A glutamate sits on one strand of this lipocalin-like domain-containing protein from Saccharophagus degradans, with an aspartate two positions before it and an arginine two after. This charged stretch is part of the site that a nanobody is modelled to cover.

The target sequence: MGCTQKVPTDSAALIGEWRLKAITYSDGEFRQMESGNRVEFTSTDIMESIKGYGKRRYSYSREDNVLVLTSGADKVVWSILSQQQDVLSVETPIGVYQLVKH

The starting nanobody: QVQLVESGGGLVQAGDSLTLSCAASGRTSSILNLGWFRQHPGKEREFVASIFVVDGSTYYADSVKGRFTISRDDVKNMVYLQMNSLKPEDTAVYYCAARARVRVDGVIRAKRYWGQGTQVTVSS

In silico complex, binder last:
């Protein structure tokens, strides 16, 4: 009953396909995303398909709220800001992704 | 890597219209969106409007919806802000802004670029 609103440490909670609903920024700029923009997590990989930013596949590792994504020589750091049921906010180099699962 | 040059600011009366222009140059293929921010005297910069390169979608701050229109010329890398029904409260320095993809030490980022700003003064 008294569930704590903290970011999960278990990668299983991330597994699945997430629709990118919006990208937000600290300066008040934002973008609402149409259908077809998604991020998928498996146990080992993240696959993102985002119009305007292309398609990317990363292997990843997780420690606490930090995801380290690797694609060839490139490394990308994502920080999980919040997760509530099927809603996930992740800080990425592109902006804060507002993700909904399905 | 991206340079932004604004023009079109000036002194106008309340109720007037004004069009601001911004020319983007440099690594323009990396631009994700273009837009406008404004800074009132003694305040932080605030978002006004943006337009996204990939699909032309536009977004506005509530305070300017219905009065301001952002538009873009893809070929010329120009962005425009049409400001109608200007109020004294619209008095500010207006900045053209871009967000562009950059690679820094193997990390892909979205970097913010600013123009120098153009003064808009609306007298009552």
């Amino acid at each position: 009953m008294g569930c704590t609103q903290k970011v999960p440490t278990d990668s299983a909670a991330l597994i699945g396909e997430w629709r990118l609903k919006a990208i937000t920024y600290s300066d008040g700029e934002f973008r609402q995303m149409e259908s077809g923009n998604r991020v998928e997590f498996t146990s080992t990989d993240i696959m993102e398909s985002i119009k305007g930013y292309g398609k990317r596949r990363y292997s990843y590792s997780r420690e606490d709220n930090v995801l380290v994504l690797t694609s060839g020589a490139d490394k990308v750091v994502w920080s999980i800001l919040s997760q509530q049921q099927d809603v996930l906010s992740v800080e990425t180099p592109i902006g804060v992704y507002q993700l909904v699962k399905h | 890597q991206v340079q932004l040059v604004e023009s079109g600011g000036g002194l106008v009366q309340a109720g007037d219209s004004l069009t601001l222009s911004c020319a983007a140059s440099g690594r323009t293929s990396s631009i994700l969106n273009l837009g406008w921010f404004r800074q009132h005297p003694g305040k932080e910069r605030e978002f006004v409007a943006s337009i996204f390169v990939v699909d032309g979608s536009t977004y506005y701050a509530d305070s300017v919806k219905g009065r301001f229109t952002i538009s873009r010329d893809d070929v010329k890398n120009m962005v425009y802000l049409q400001m109608n029904s200007l109020k004294p409260e619209d008095t500010a320095v207006y900045y053209c802004a871009a967000r562009a993809r950059v690679r820094v030490d193997g990390v892909i980022r979205a970097k913010r670029y600013w123009g120098q700003g153009t003064q808009v003064t609306v007298s009552s």

All structures and shifts in binding here come from computation, not measurement. Residues are numbered sequentially along each chain, not by an antibody scheme. Each trial makes one replacement in the best binder so far, the incumbent.

## Trial 1: N33I

N33I, in CDR1, ranks far worse than the starting design. The asparagine only grazes target E29, and with isoleucine the binder has no reliable placement. A branched, greasy side chain may be a poor neighbour for that carboxylate.

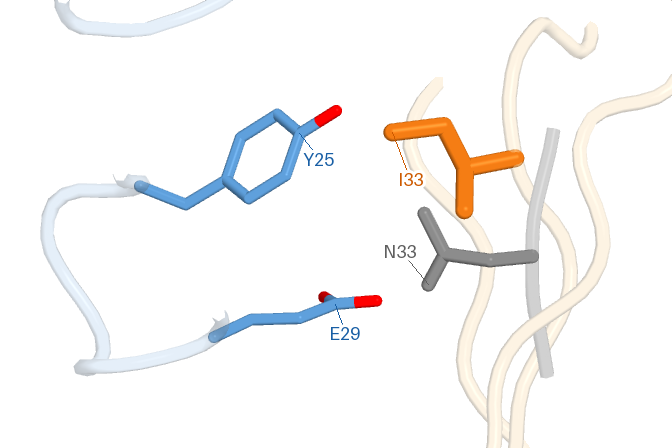
N33I near target Y25 and E29, with the old side chain gray, the new one orange and target residues blue. In every panel, a dashed line is a polar contact in that particular model; the discussion ignores those that don't recur across predictions.

## Trial 2: S50N

The CDR2 replacement S50N comes out far behind in the prediction. Serine rests against target E29, whereas the asparagine variant cannot be placed with confidence. Both are polar, so the extra bulk may be the problem.

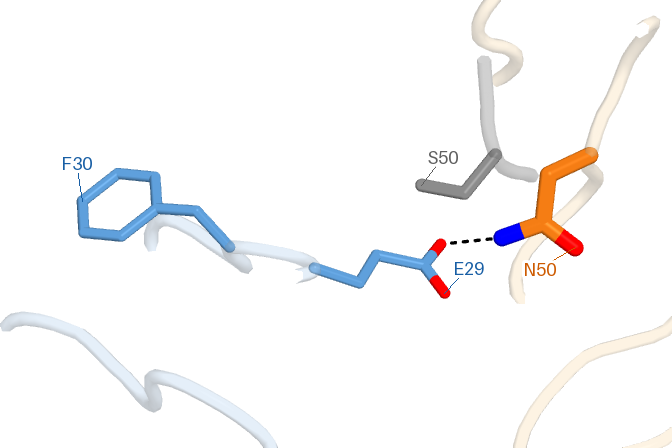
S50N beside target E29 and F30.

## Trial 3: N33K

Back in CDR1, N33K is far inferior by the score. Asparagine's slight contact with target E29 gives way to an uncertain complex, although lysine might seem a natural partner for an acid. Together with N33I, this suggests a position suited to something compact and polar.

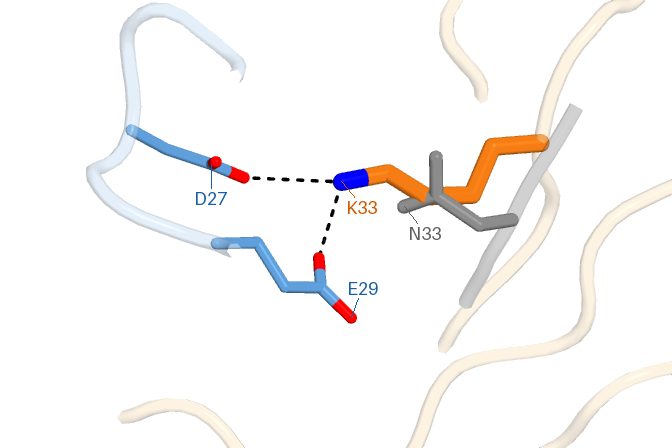
N33K with target D27 and E29.

## Trial 4: R99F

R99F, in CDR3, ranks much worse. The arginine lies against target Y25 and forms salt bridges with D27 and E29, and no dependable arrangement emerges without it. Phenylalanine could in principle meet the tyrosine, but it has no charge to offer the acids.

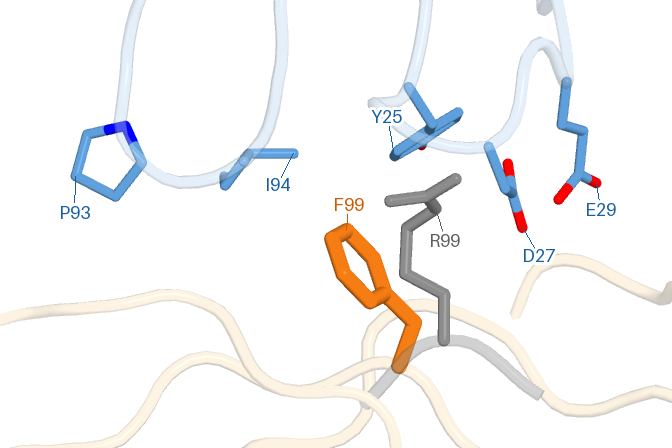
R99F among target Y25, D27, E29, P93 and I94.

## Trial 5: R112Y

With R112Y, the design falls far behind in the prediction. This CDR3 arginine also pairs with target D27 and E29, and the tyrosine variant finds no convincing fit. A neutral hydroxyl is probably a poor substitute for positive charge here.

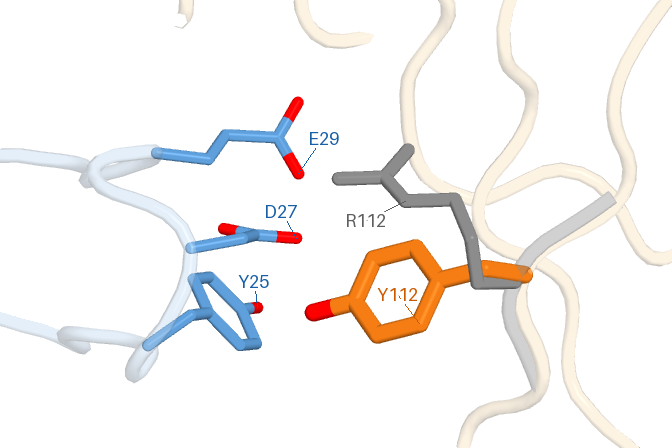
R112Y, with the variant laid onto the earlier design's pose, near target Y25, D27 and E29.

## Trial 6: R99I

By the score, R99I is greatly inferior. Isoleucine cannot reproduce the arginine's salt bridges to target D27 and E29, and the binder's position becomes uncertain. Aliphatic and aromatic replacements both fare badly, which points toward the missing charge.

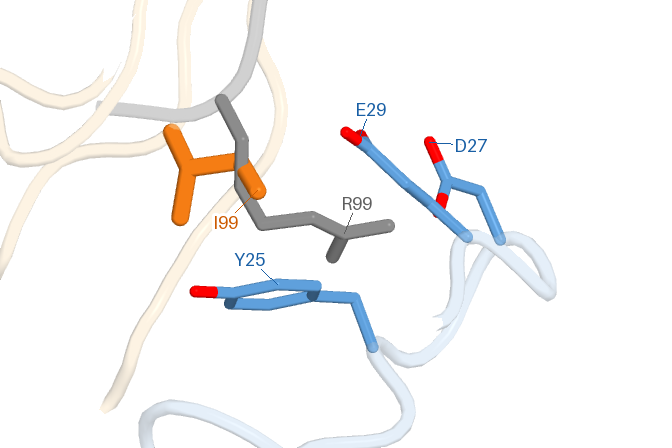
R99I facing target Y25, D27 and E29.

## Trial 7: R103Q

R103Q, in CDR3, ranks about level with the incumbent and is not kept. The salt bridge to target D74 disappears, and glutamine finds no lasting partner. Elsewhere, binder V107 and I108 pick up target P93 and I94 respectively, while binder V54 leaves target G52. Either this bridge is worth little or the new contacts offset its loss.

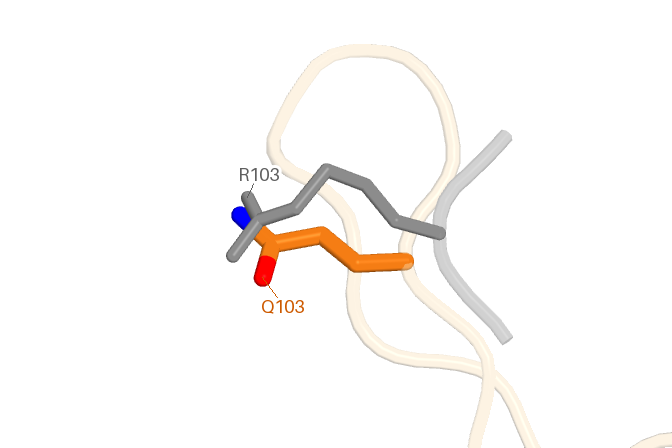
R103Q, with the old binder laid onto the new pose and no target residue close enough to draw.

## Trial 8: L32M

The CDR1 replacement L32M roughly ties in the prediction, so leucine stays. Both side chains lean on target Y53, suggesting that either hydrophobic shape will do. Binder S50 gains a hydrogen bond to target E29 and binder V107 meets target P93, without a clear benefit.

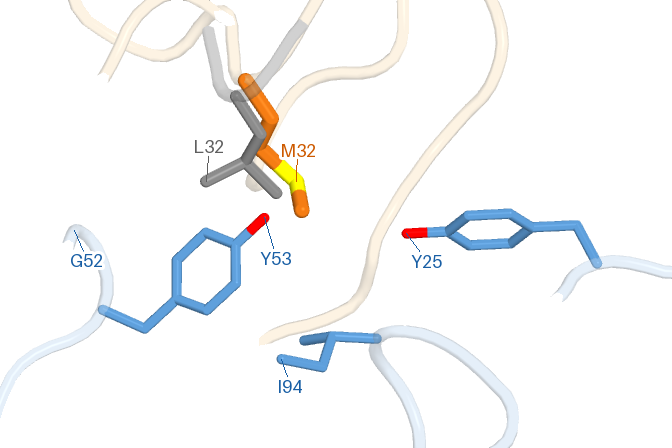
L32M among target Y25, G52, Y53 and I94.

## Trial 9: R109V

R109V ranks far worse. This CDR3 arginine sits against target P93, and the valine variant has no trustworthy orientation. With no salt bridge to the target at stake, the contacts do not explain so large a drop.

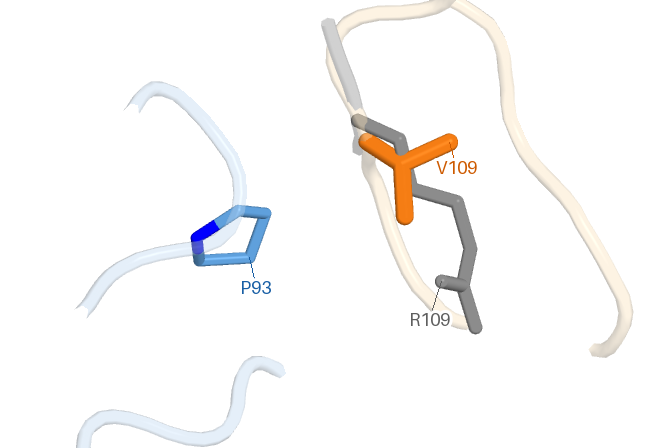
R109V next to target P93.

## Trial 10: D55E

D55E, in CDR2, is about equal by the score and is set aside. Glutamate preserves the salt bridge to target R31 and also reaches target E34. Binder L32, V107 and I108 gain contacts with target G52, P93 and R56 respectively, but the binder's framework residues F37 and F47 lose theirs along target D27 to E29. Either acid appears able to serve the arginine.

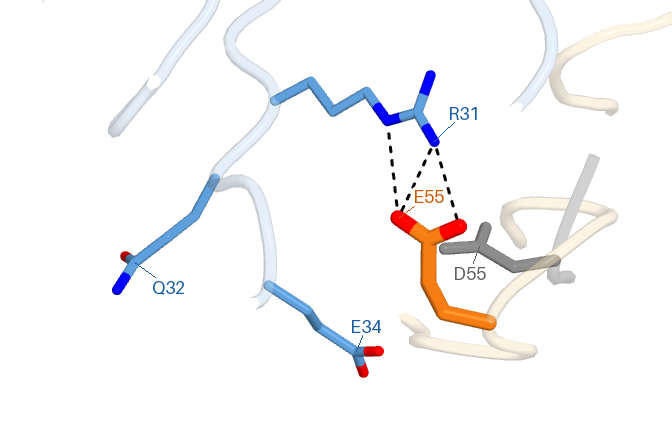
D55E with target R31, Q32 and E34.

## Trial 11: R112H

R112H comes out far behind in the prediction. Where arginine bridges to target D27 and E29, histidine leaves the complex unresolved. It is shorter and mostly uncharged at neutral pH, so, like tyrosine, it probably cannot satisfy the acidic pair.

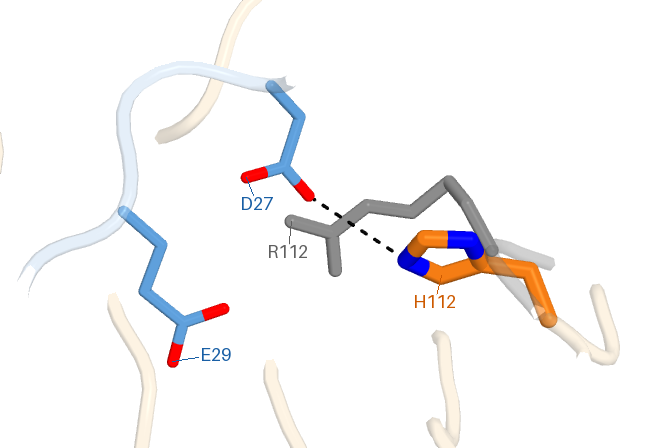
R112H opposite target D27 and E29.

## Trial 12: S57I

S57I, in CDR2, ranks better, and this variant becomes the incumbent. Serine just brushes target R31, while isoleucine lightly touches both R31 and E34. Binder L32 gains target G52, and binder V107 gains target V76 and P93. Meanwhile, binder F47, S50 and V54 lose contact with target G28, E29 and G52 respectively. The faint local contacts hardly explain the gain, which may reflect a resettling of the wider interface.

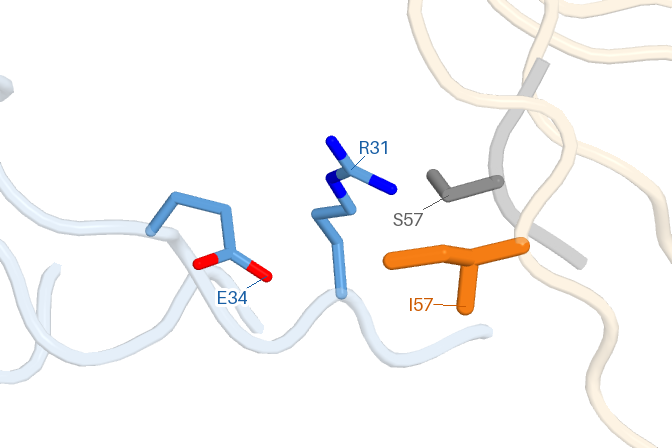
S57I near target R31 and E34.

## Trial 13: D55Y

Added to the incumbent carrying S57I, D55Y is far inferior by the score. It removes the acid that pairs with target R31, and the binder no longer settles convincingly. Since glutamate is tolerated, lost charge is a likely cause, though the ring's bulk may contribute.

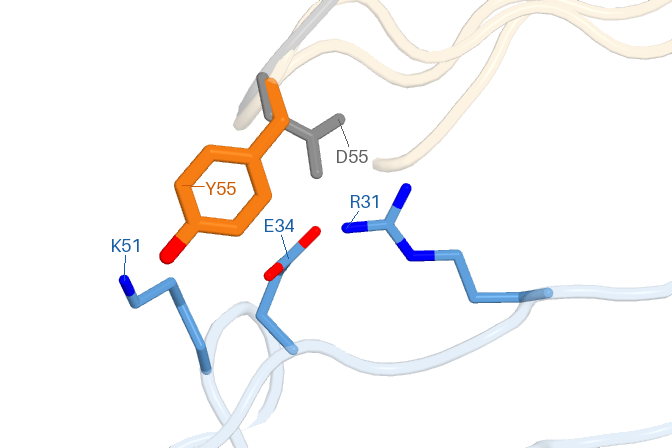
D55Y, with the variant laid onto the earlier design's pose, near target R31, E34 and K51.

## Trial 14: R101S

The prediction puts R101S, in CDR3, far behind. In the incumbent, this arginine hydrogen-bonds to the backbone of target G52 and lies along Y53. The serine variant yields no credible complex, plausibly because it is too short to do either job.

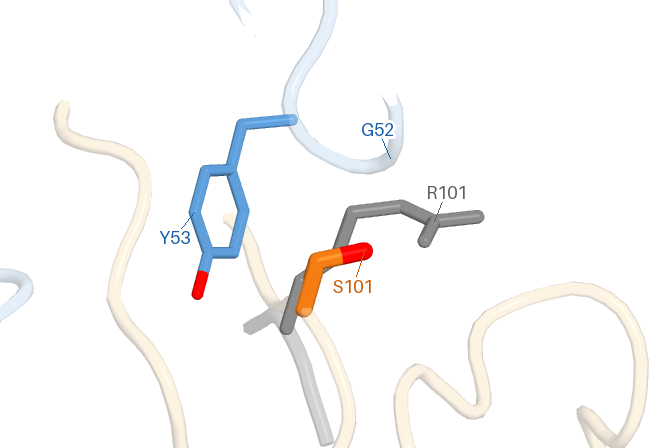
R101S beside target G52 and Y53.

## Trial 15: R99N

R99N ranks far worse. The arginine's contacts with target Y25, D27 and E29 again give way to an uncertain placement. Asparagine is polar yet suffers as phenylalanine and isoleucine do, implying that this position needs charge, reach or both.

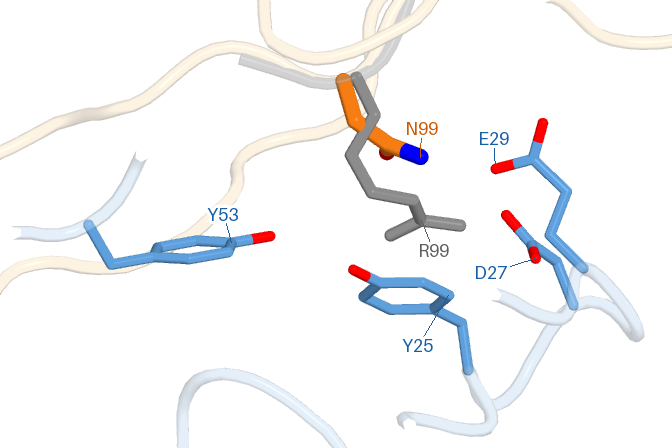
R99N, with the variant laid onto the earlier design's pose, among target Y25, D27, E29 and Y53.

## Trial 16: Y59S

Y59S, in CDR2, comes out far ahead in the prediction and is kept. Tyrosine lies over target F30 and R31 and hydrogen-bonds to the backbone of Q32. Serine instead bonds to the backbone of target F30 while still touching that residue. Binder F47 gains target G28 and F30, and binder S50 regains target E29. A hydroxyl on a shorter side chain may let this face of the nanobody sit closer to the strand.

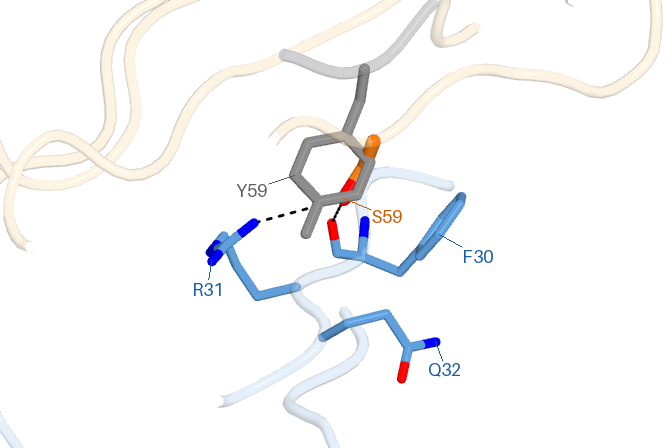
Y59S alongside target F30, R31 and Q32.

## The resulting design

The best design carries S57I and Y59S. It ranks far better than the start, though its predicted interface is only moderately confident.

Its sequence: QVQLVESGGGLVQAGDSLTLSCAASGRTSSILNLGWFRQHPGKEREFVASIFVVDGITSYADSVKGRFTISRDDVKNMVYLQMNSLKPEDTAVYYCAARARVRVDGVIRAKRYWGQGTQVTVSS

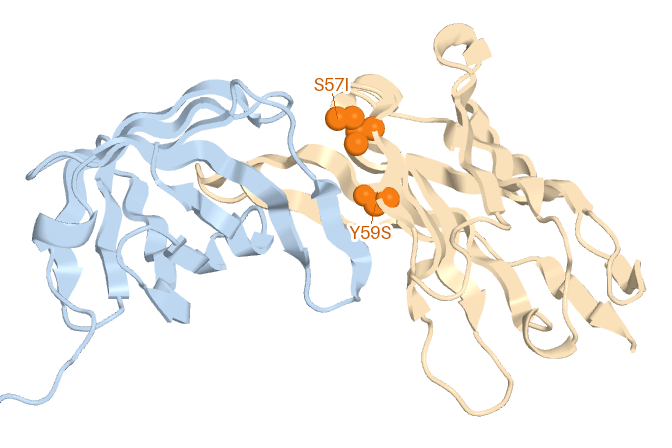
The whole final complex, with the target pale blue, the binder pale orange and the S57I and Y59S side chains as orange spheres.

## What this target wants

The predictions favor arginines at binder positions 99 and 112, facing target D27 and E29, with compact polar residues, binder N33 and S50, beside that glutamate. They also favor an acid at binder 55 for target R31, binder R101 against target G52 and Y53, and binder R109 beside target P93, although the reason for that last preference is unclear.

In CDR2, they prefer isoleucine to serine at 57 and, strongly, serine to tyrosine at 59, where the small side chain bonds to the target's backbone. There is some freedom at binder 32, which accepts leucine or methionine, and at 103, whose salt bridge appears dispensable. The changes to avoid are neutralizing binder 55, 99 or 112, shortening 101 or 109, and putting bulkier side chains at 33 or 50.